The target is an Hcp1 family type VI secretion system effector from Betaproteobacteria.

Target sequence: MARSDMFLKLTGQRTGAIVGESNDKIFANQIDIADWSWGMTAPSTTSGQRSGRVALQELKLVKAVDKASTALMSVMNTNDVLSSVELTVRKSGGAGQSLVYFVLKLTGARVNSYDVSSTVGEDGSPVLMEHIGMSFKSITIDYTPQSATGGAVGTSSFTGTAGPEA

Starting minibinder sequence: DEEAQDYASDVYIQVSFALLKAEELSEKDKDKAGLAEKVDEQFEQFAEVLAKYDDGEISASQYSAALDAILEKLKALLQ

A model of the two together, with the target as the first chain:
Amino acid sequence: MARSDMFLKLTGQRTGAIVGESNDKIFANQIDIADWSWGMTAPSTTSGQRSGRVALQELKLVKAVDKASTALMSVMNTNDVLSSVELTVRKSGGAGQSLVYFVLKLTGARVNSYDVSSTVGEDGSPVLMEHIGMSFKSITIDYTPQSATGGAVGTSSFTGTAGPEA
Amino acid sequence: DEEAQDYASDVYIQVSFALLKAEELSEKDKDKAGLAEKVDEQFEQFAEVLAKYDDGEISASQYSAALDAILEKLKALLQ
């Protein structure tokens, strides 16, 4: 039984906190995340010149079904806004320390896709896993250098905004 | 309790970033070789404050004040 090193904190604009089932001492009642991905692409011409605006991809999340699952279904079904989505990634240290080194935040997020399916767990019992896609108005990524480069300033940050408003 | 738990996760994130920054600075600047150790002492204090709160030894307000003090000390250490 591996401990989760990735946690999701969700706040619905209408509902307030959307809680999960994490048993972590620090991130208790947040949502354990098994996997995630995000990306951005820059369109270009055949000559390699940039031909358009950078496209910010949706945040894709993989998690087990938990208390948050039906709230996420409802948010999608009513097209509600998640005012804050915060993904925290922790690194297990060699000296037994676990430290957060990567934080991804969304504002103005909406659930655009939801899928749930079963697979077979280690004990032969069904495990319910869900895949969730989120769009957003803004994304912020904070990363702390780990002895590679940098100066007295600690956090490296990126902020992106998705498309124009109506 | 929910607000106290949310504050703990926010402080943990900040202590984590502070320790990683202190380790980077200690490697790049020999004049700061002891900084990582001083920041690690605050991480140990954080763990101790959590344990006392989980055990009921301190109130929610004492917990928040202790976390505030940790953040203030980290700010002073890192300028």

All structures and binding effects here are computed, and would need confirming by experiment.

The first candidate has leucine in place of the binder's Ser16, and its predicted interaction loses much strength against the starting design, our first incumbent. From helix 1, serine fits against target Leu99 and Val100 and hydrogen-bonds to the Val100 backbone. The variant cannot be placed reliably on the target. Leucine's side chain cannot make that bond and is probably too bulky.

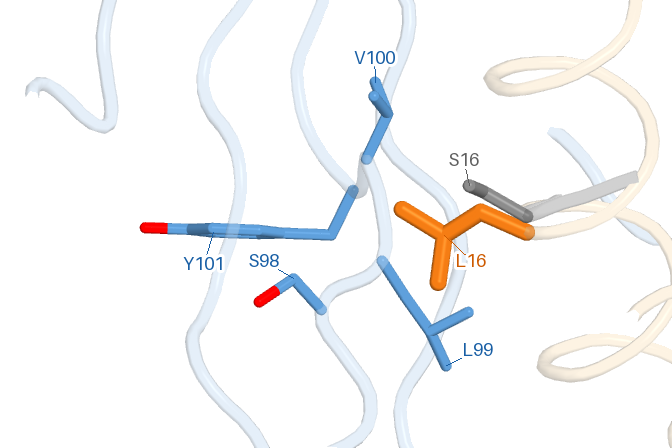
Leucine (orange) in place of Ser16 (gray), overlaid on the earlier pose, with target residues Ser98 to Tyr101 (blue). Here and below, any dashes link polar atoms that lie close in one sampled model; only those that persist from model to model count as bonds in the text.

With glutamine in place of Phe17, predicted binding worsens. This helix 1 ring lies across the target's strands, touching Val100, Tyr101, Val103, Asp142, Thr144 and Thr155. No dependable complex emerges with glutamine, whose flexible, polar side chain is presumably a poor cover for this surface.

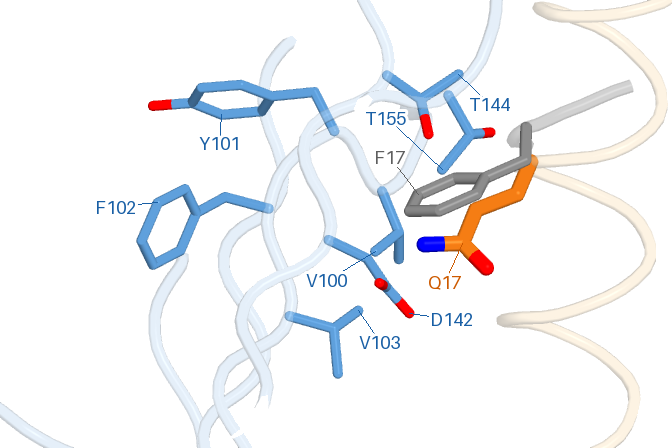
Glutamine in place of Phe17, with target Val100, Tyr101, Val103 and Thr144.

With leucine in place of Tyr12, computed affinity stands below the incumbent's. Tyrosine, also in helix 1, rests against target Ile26, Phe27, Arg90 and Val100 and hydrogen-bonds to the Ser98 backbone. The variant's placement is uncertain, but the result suggests that hydrophobicity alone cannot replace the ring and its hydroxyl.

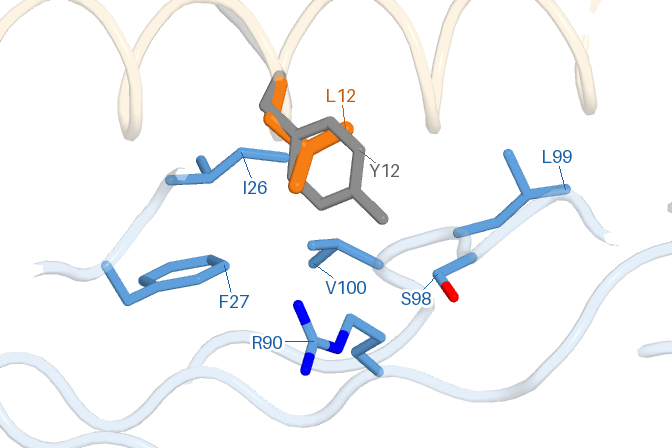
Leucine in place of Tyr12, with target Ile26, Phe27, Arg90 and Ser98.

Once alanine is in place of Ser16, affinity is expected to be far lower, and the binding mode is unresolved. Alanine is small, so crowding cannot explain both mutations here. Like leucine, it lacks a hydroxyl, which points to the bond with target Val100 as the shared loss.

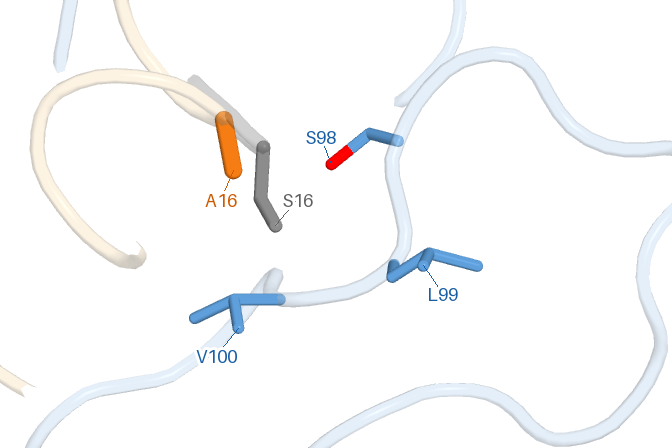
Alanine in place of Ser16, with target Ser98, Leu99 and Val100.

If asparagine is engineered in place of Phe17, the target is predicted to find the binder a looser partner. No trustworthy arrangement is found. As with glutamine, an amide seems unable to reproduce the ring's broad contact around target Val100 and Tyr101.

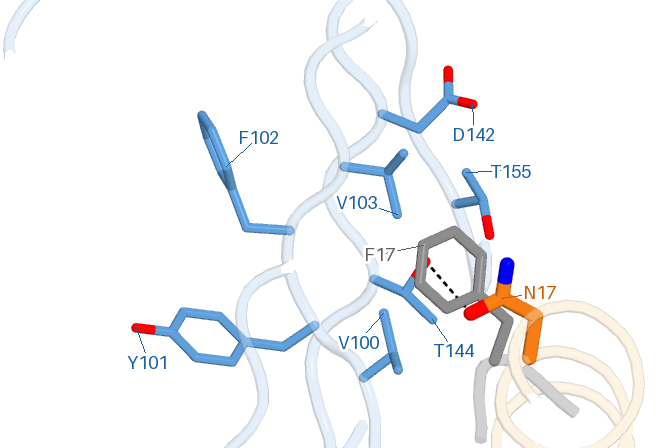
Asparagine in place of Phe17, with target Val100, Tyr101, Asp142 and Thr155.

Introducing tyrosine in place of Glu2 raises predicted binding. Glutamate, at the start of helix 1, has no lasting contact with the target, whereas tyrosine reaches target loop residues Ala17 and Val19, plausibly burying nonpolar surface. Elsewhere, binder Asp6 gains a salt bridge to target Lys9, while binder Asp40 loses its hydrogen bond to target Gln97. This candidate becomes the incumbent.

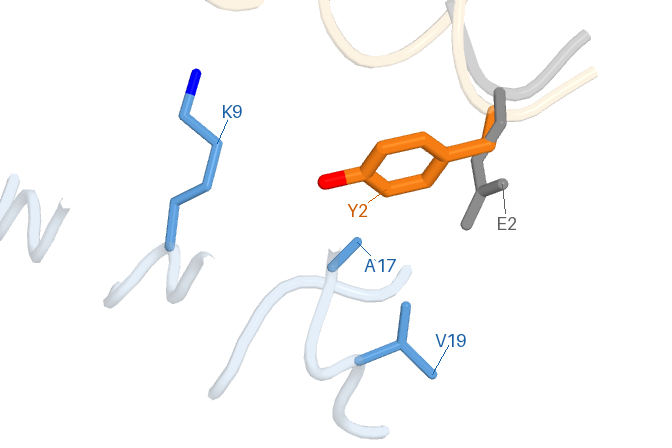
Tyrosine in place of Glu2, with target Lys9, Ala17 and Val19.

With phenylalanine in place of Gln5, the modelled interaction loses strength against the incumbent. One helical turn beyond Tyr2, glutamine touches target Ala28 and hydrogen-bonds to Asn29. Phenylalanine keeps the Ala28 contact but gives up the bond, the likely cost.

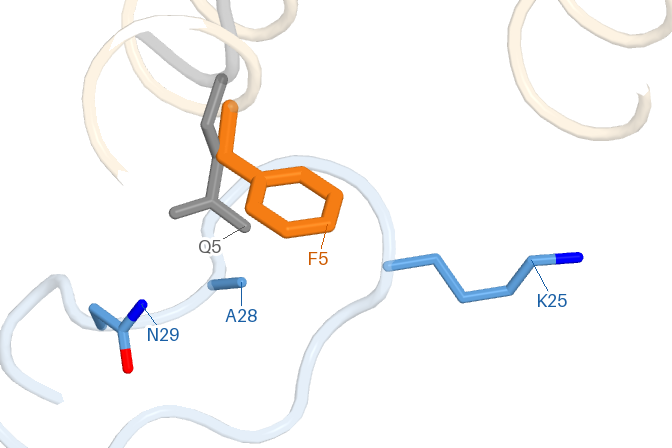
Phenylalanine in place of Gln5, with target Lys25, Ala28 and Asn29.

With tyrosine in place of Gln5, computed binding worsens. This ring also meets target Ala28, and its hydroxyl does not restore the bond to Asn29. The loop appears to prefer the reach and geometry of glutamine's amide.

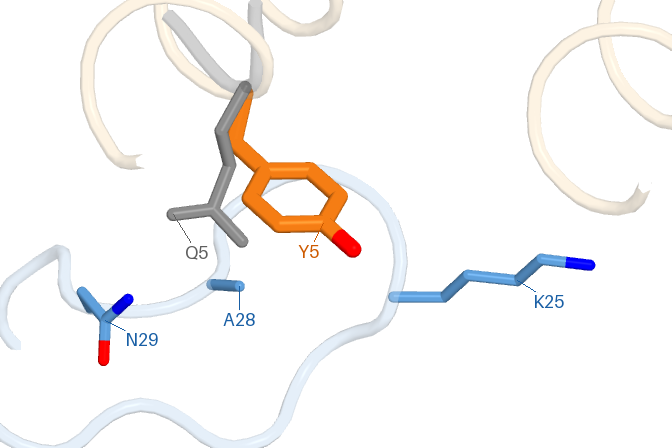
Tyrosine in place of Gln5, with target Lys25, Ala28 and Asn29.

With serine in place of Phe17, predicted affinity stands far below the incumbent's. The complex cannot be modelled with confidence, but serine is probably too small and polar to span the target surface between Val100 and Thr155.

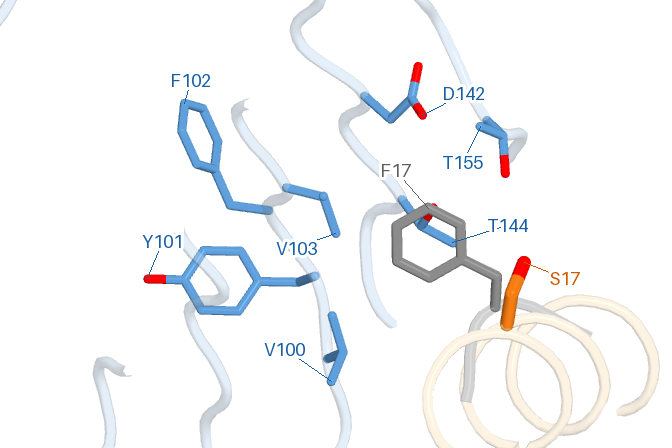
Serine in place of Phe17, with target Val100, Tyr101, Thr144 and Thr155.

Once leucine is in place of Glu23, affinity is expected to be about unchanged. Neither side chain engages the target consistently from this helix 1 position, so the added hydrophobic surface apparently finds no partner. The incumbent keeps Glu23.

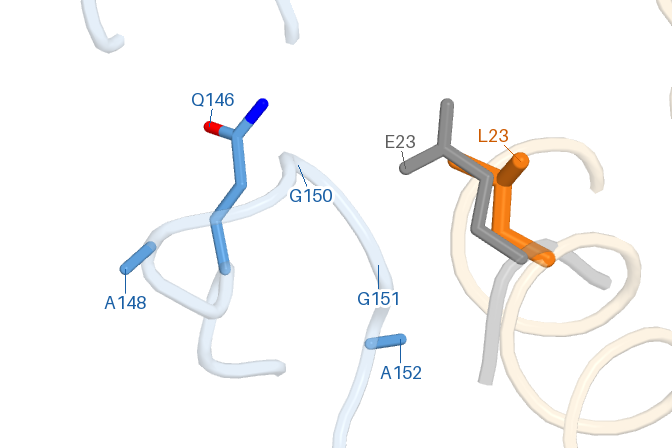
Leucine in place of Glu23, with target Gln146, Ala148 and Gly151.

If tyrosine is put in place of Phe17, the binder is predicted to become a much looser partner, with no well-defined position on the target. The ring survives, so aromatic character is insufficient. The added hydroxyl may crowd the target's strands or be buried without a hydrogen-bond partner.

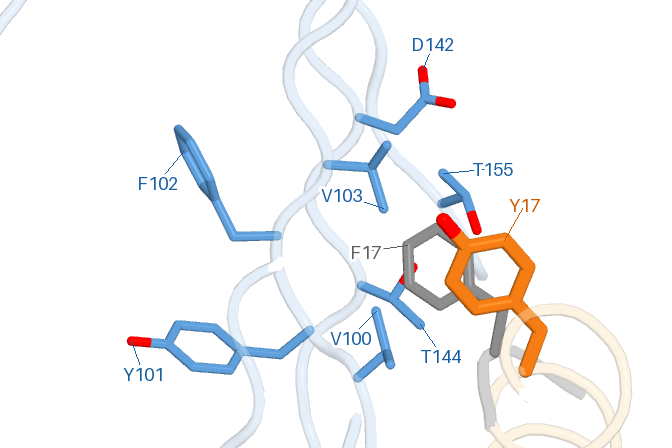
Tyrosine in place of Phe17, with target Tyr101, Val103, Asp142 and Thr144.

Introducing leucine in place of Phe17 sharply lowers computed binding and leaves the docking uncertain. Leucine is nonpolar but lacks a broad, flat face. Taken together, the replacements suggest that the patch around target Val100 and Tyr101 selects for both phenylalanine's shape and its hydrophobicity.

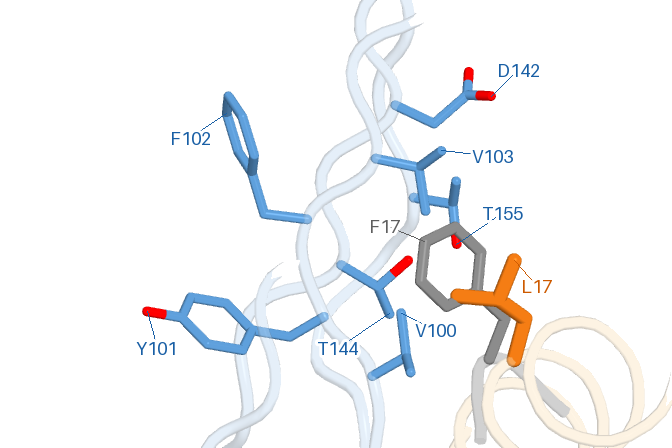
Leucine in place of Phe17, with target Val100, Tyr101, Val103 and Thr155.

With serine in place of Ile13, the predicted interaction loses a great deal of strength against the incumbent. Isoleucine, in the middle of helix 1, nestles against target Phe27, Thr88 and Val100. The variant has no reliable bound structure; a short, polar side chain probably leaves this largely nonpolar spot unfilled.

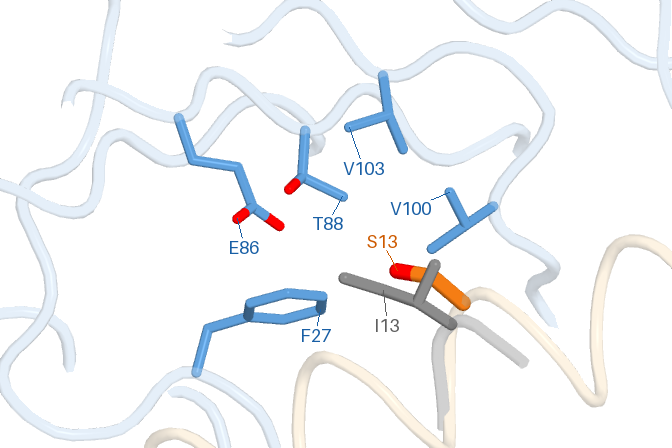
Serine in place of Ile13, with target Phe27, Thr88 and Val100.

With methionine in place of Phe43, modelled binding improves. From helix 2, phenylalanine leans on target Gln97 and Leu99, while methionine only grazes Leu99. These contacts do not explain the gain. Met43 joins Tyr2 in the new incumbent.

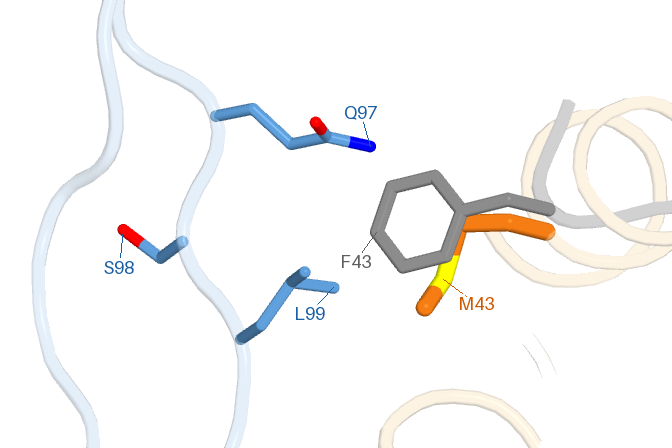
Methionine in place of Phe43, with target Gln97, Ser98 and Leu99.

With glutamine in place of Tyr12, computed affinity stands far below the incumbent's. Glutamine retains contact with target Ile26 and the bond to the Ser98 backbone, but loses Phe27 and Val100. The binder also shifts: its Tyr2 leaves target Val19 and Asn29, its Phe46 moves from target Ile26 to Leu99, and its Phe17 and Leu50 pick up target Thr144 and Ile26, respectively. Alongside the leucine result, this suggests that the ring's packing is needed even when the hydrogen bond survives.

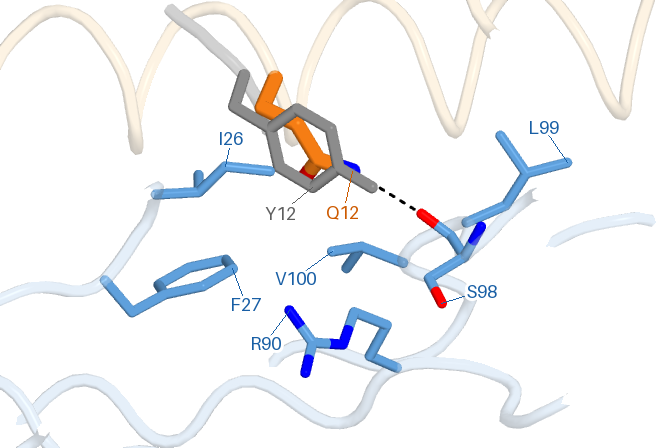
Glutamine in place of Tyr12, with target Ile26, Phe27, Ser98 and Val100.

Once asparagine is in place of Glu24, affinity is expected to be much higher. Late in helix 1, glutamate hydrogen-bonds to the backbone of target Gly154. Asparagine instead bonds to the backbone of Pro145, Ser147, Ala148 and Val153 in the same loop, and sits snugly against Ser147, Ala148 and Val153. Its shorter, neutral side chain can both donate and accept hydrogen bonds, which probably suits exposed backbone better than a carboxylate that only accepts. Binder Glu27 also gains a bond to the target's Ala148 backbone, and binder Lys28 and Phe17 gain contact with target Val153 and Thr144, respectively. The mutation is kept.

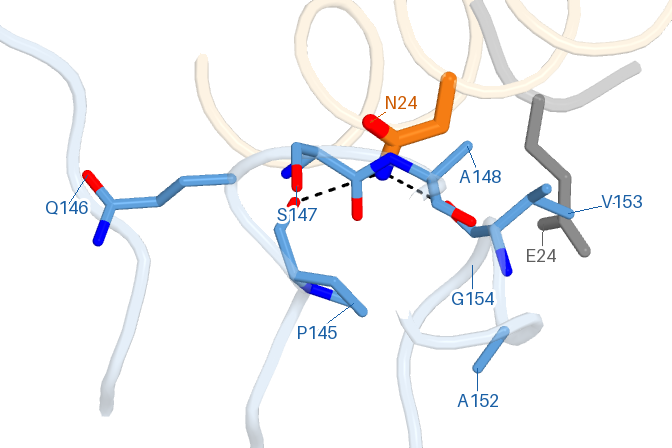
Asparagine in place of Glu24, with target Pro145, Ser147, Ala148, Val153 and Gly154.

The best design overall carries Tyr2, Asn24 and Met43, and is predicted to bind far better than the starting design, through a confidently modelled interface.

Final sequence: DYEAQDYASDVYIQVSFALLKAENLSEKDKDKAGLAEKVDEQMEQFAEVLAKYDDGEISASQYSAALDAILEKLKALLQ

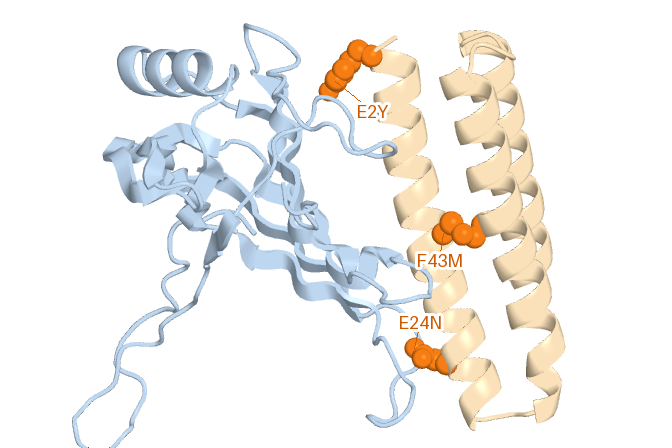
The final complex, with the target pale blue, the binder pale orange, and binder side chains Tyr2, Asn24 and Met43 as orange spheres.

The predictions favor a binder whose first helix carries the interface through Tyr12, Ile13, Ser16 and Phe17. Position 12 calls for an aromatic ring against target Ile26, Phe27 and Val100, with a hydroxyl for the Ser98 backbone. Position 13 suits a branched hydrophobic side chain, position 16 a small hydroxyl that bonds to the target's Val100 backbone, and position 17 phenylalanine over every alternative tried.

Around this core, they favor tyrosine at position 2 against target Ala17 and Val19, glutamine at 5 for target Asn29, and asparagine at 24 for the backbone of the target loop from Pro145 to Val153. Methionine is preferred to phenylalanine at 43, for reasons that remain unclear. The predictions argue against polar substitutes at 13 and 17, removing the ring at 12 or the hydroxyl at 16, and trading the hydrogen bond at 5 for aromatic bulk.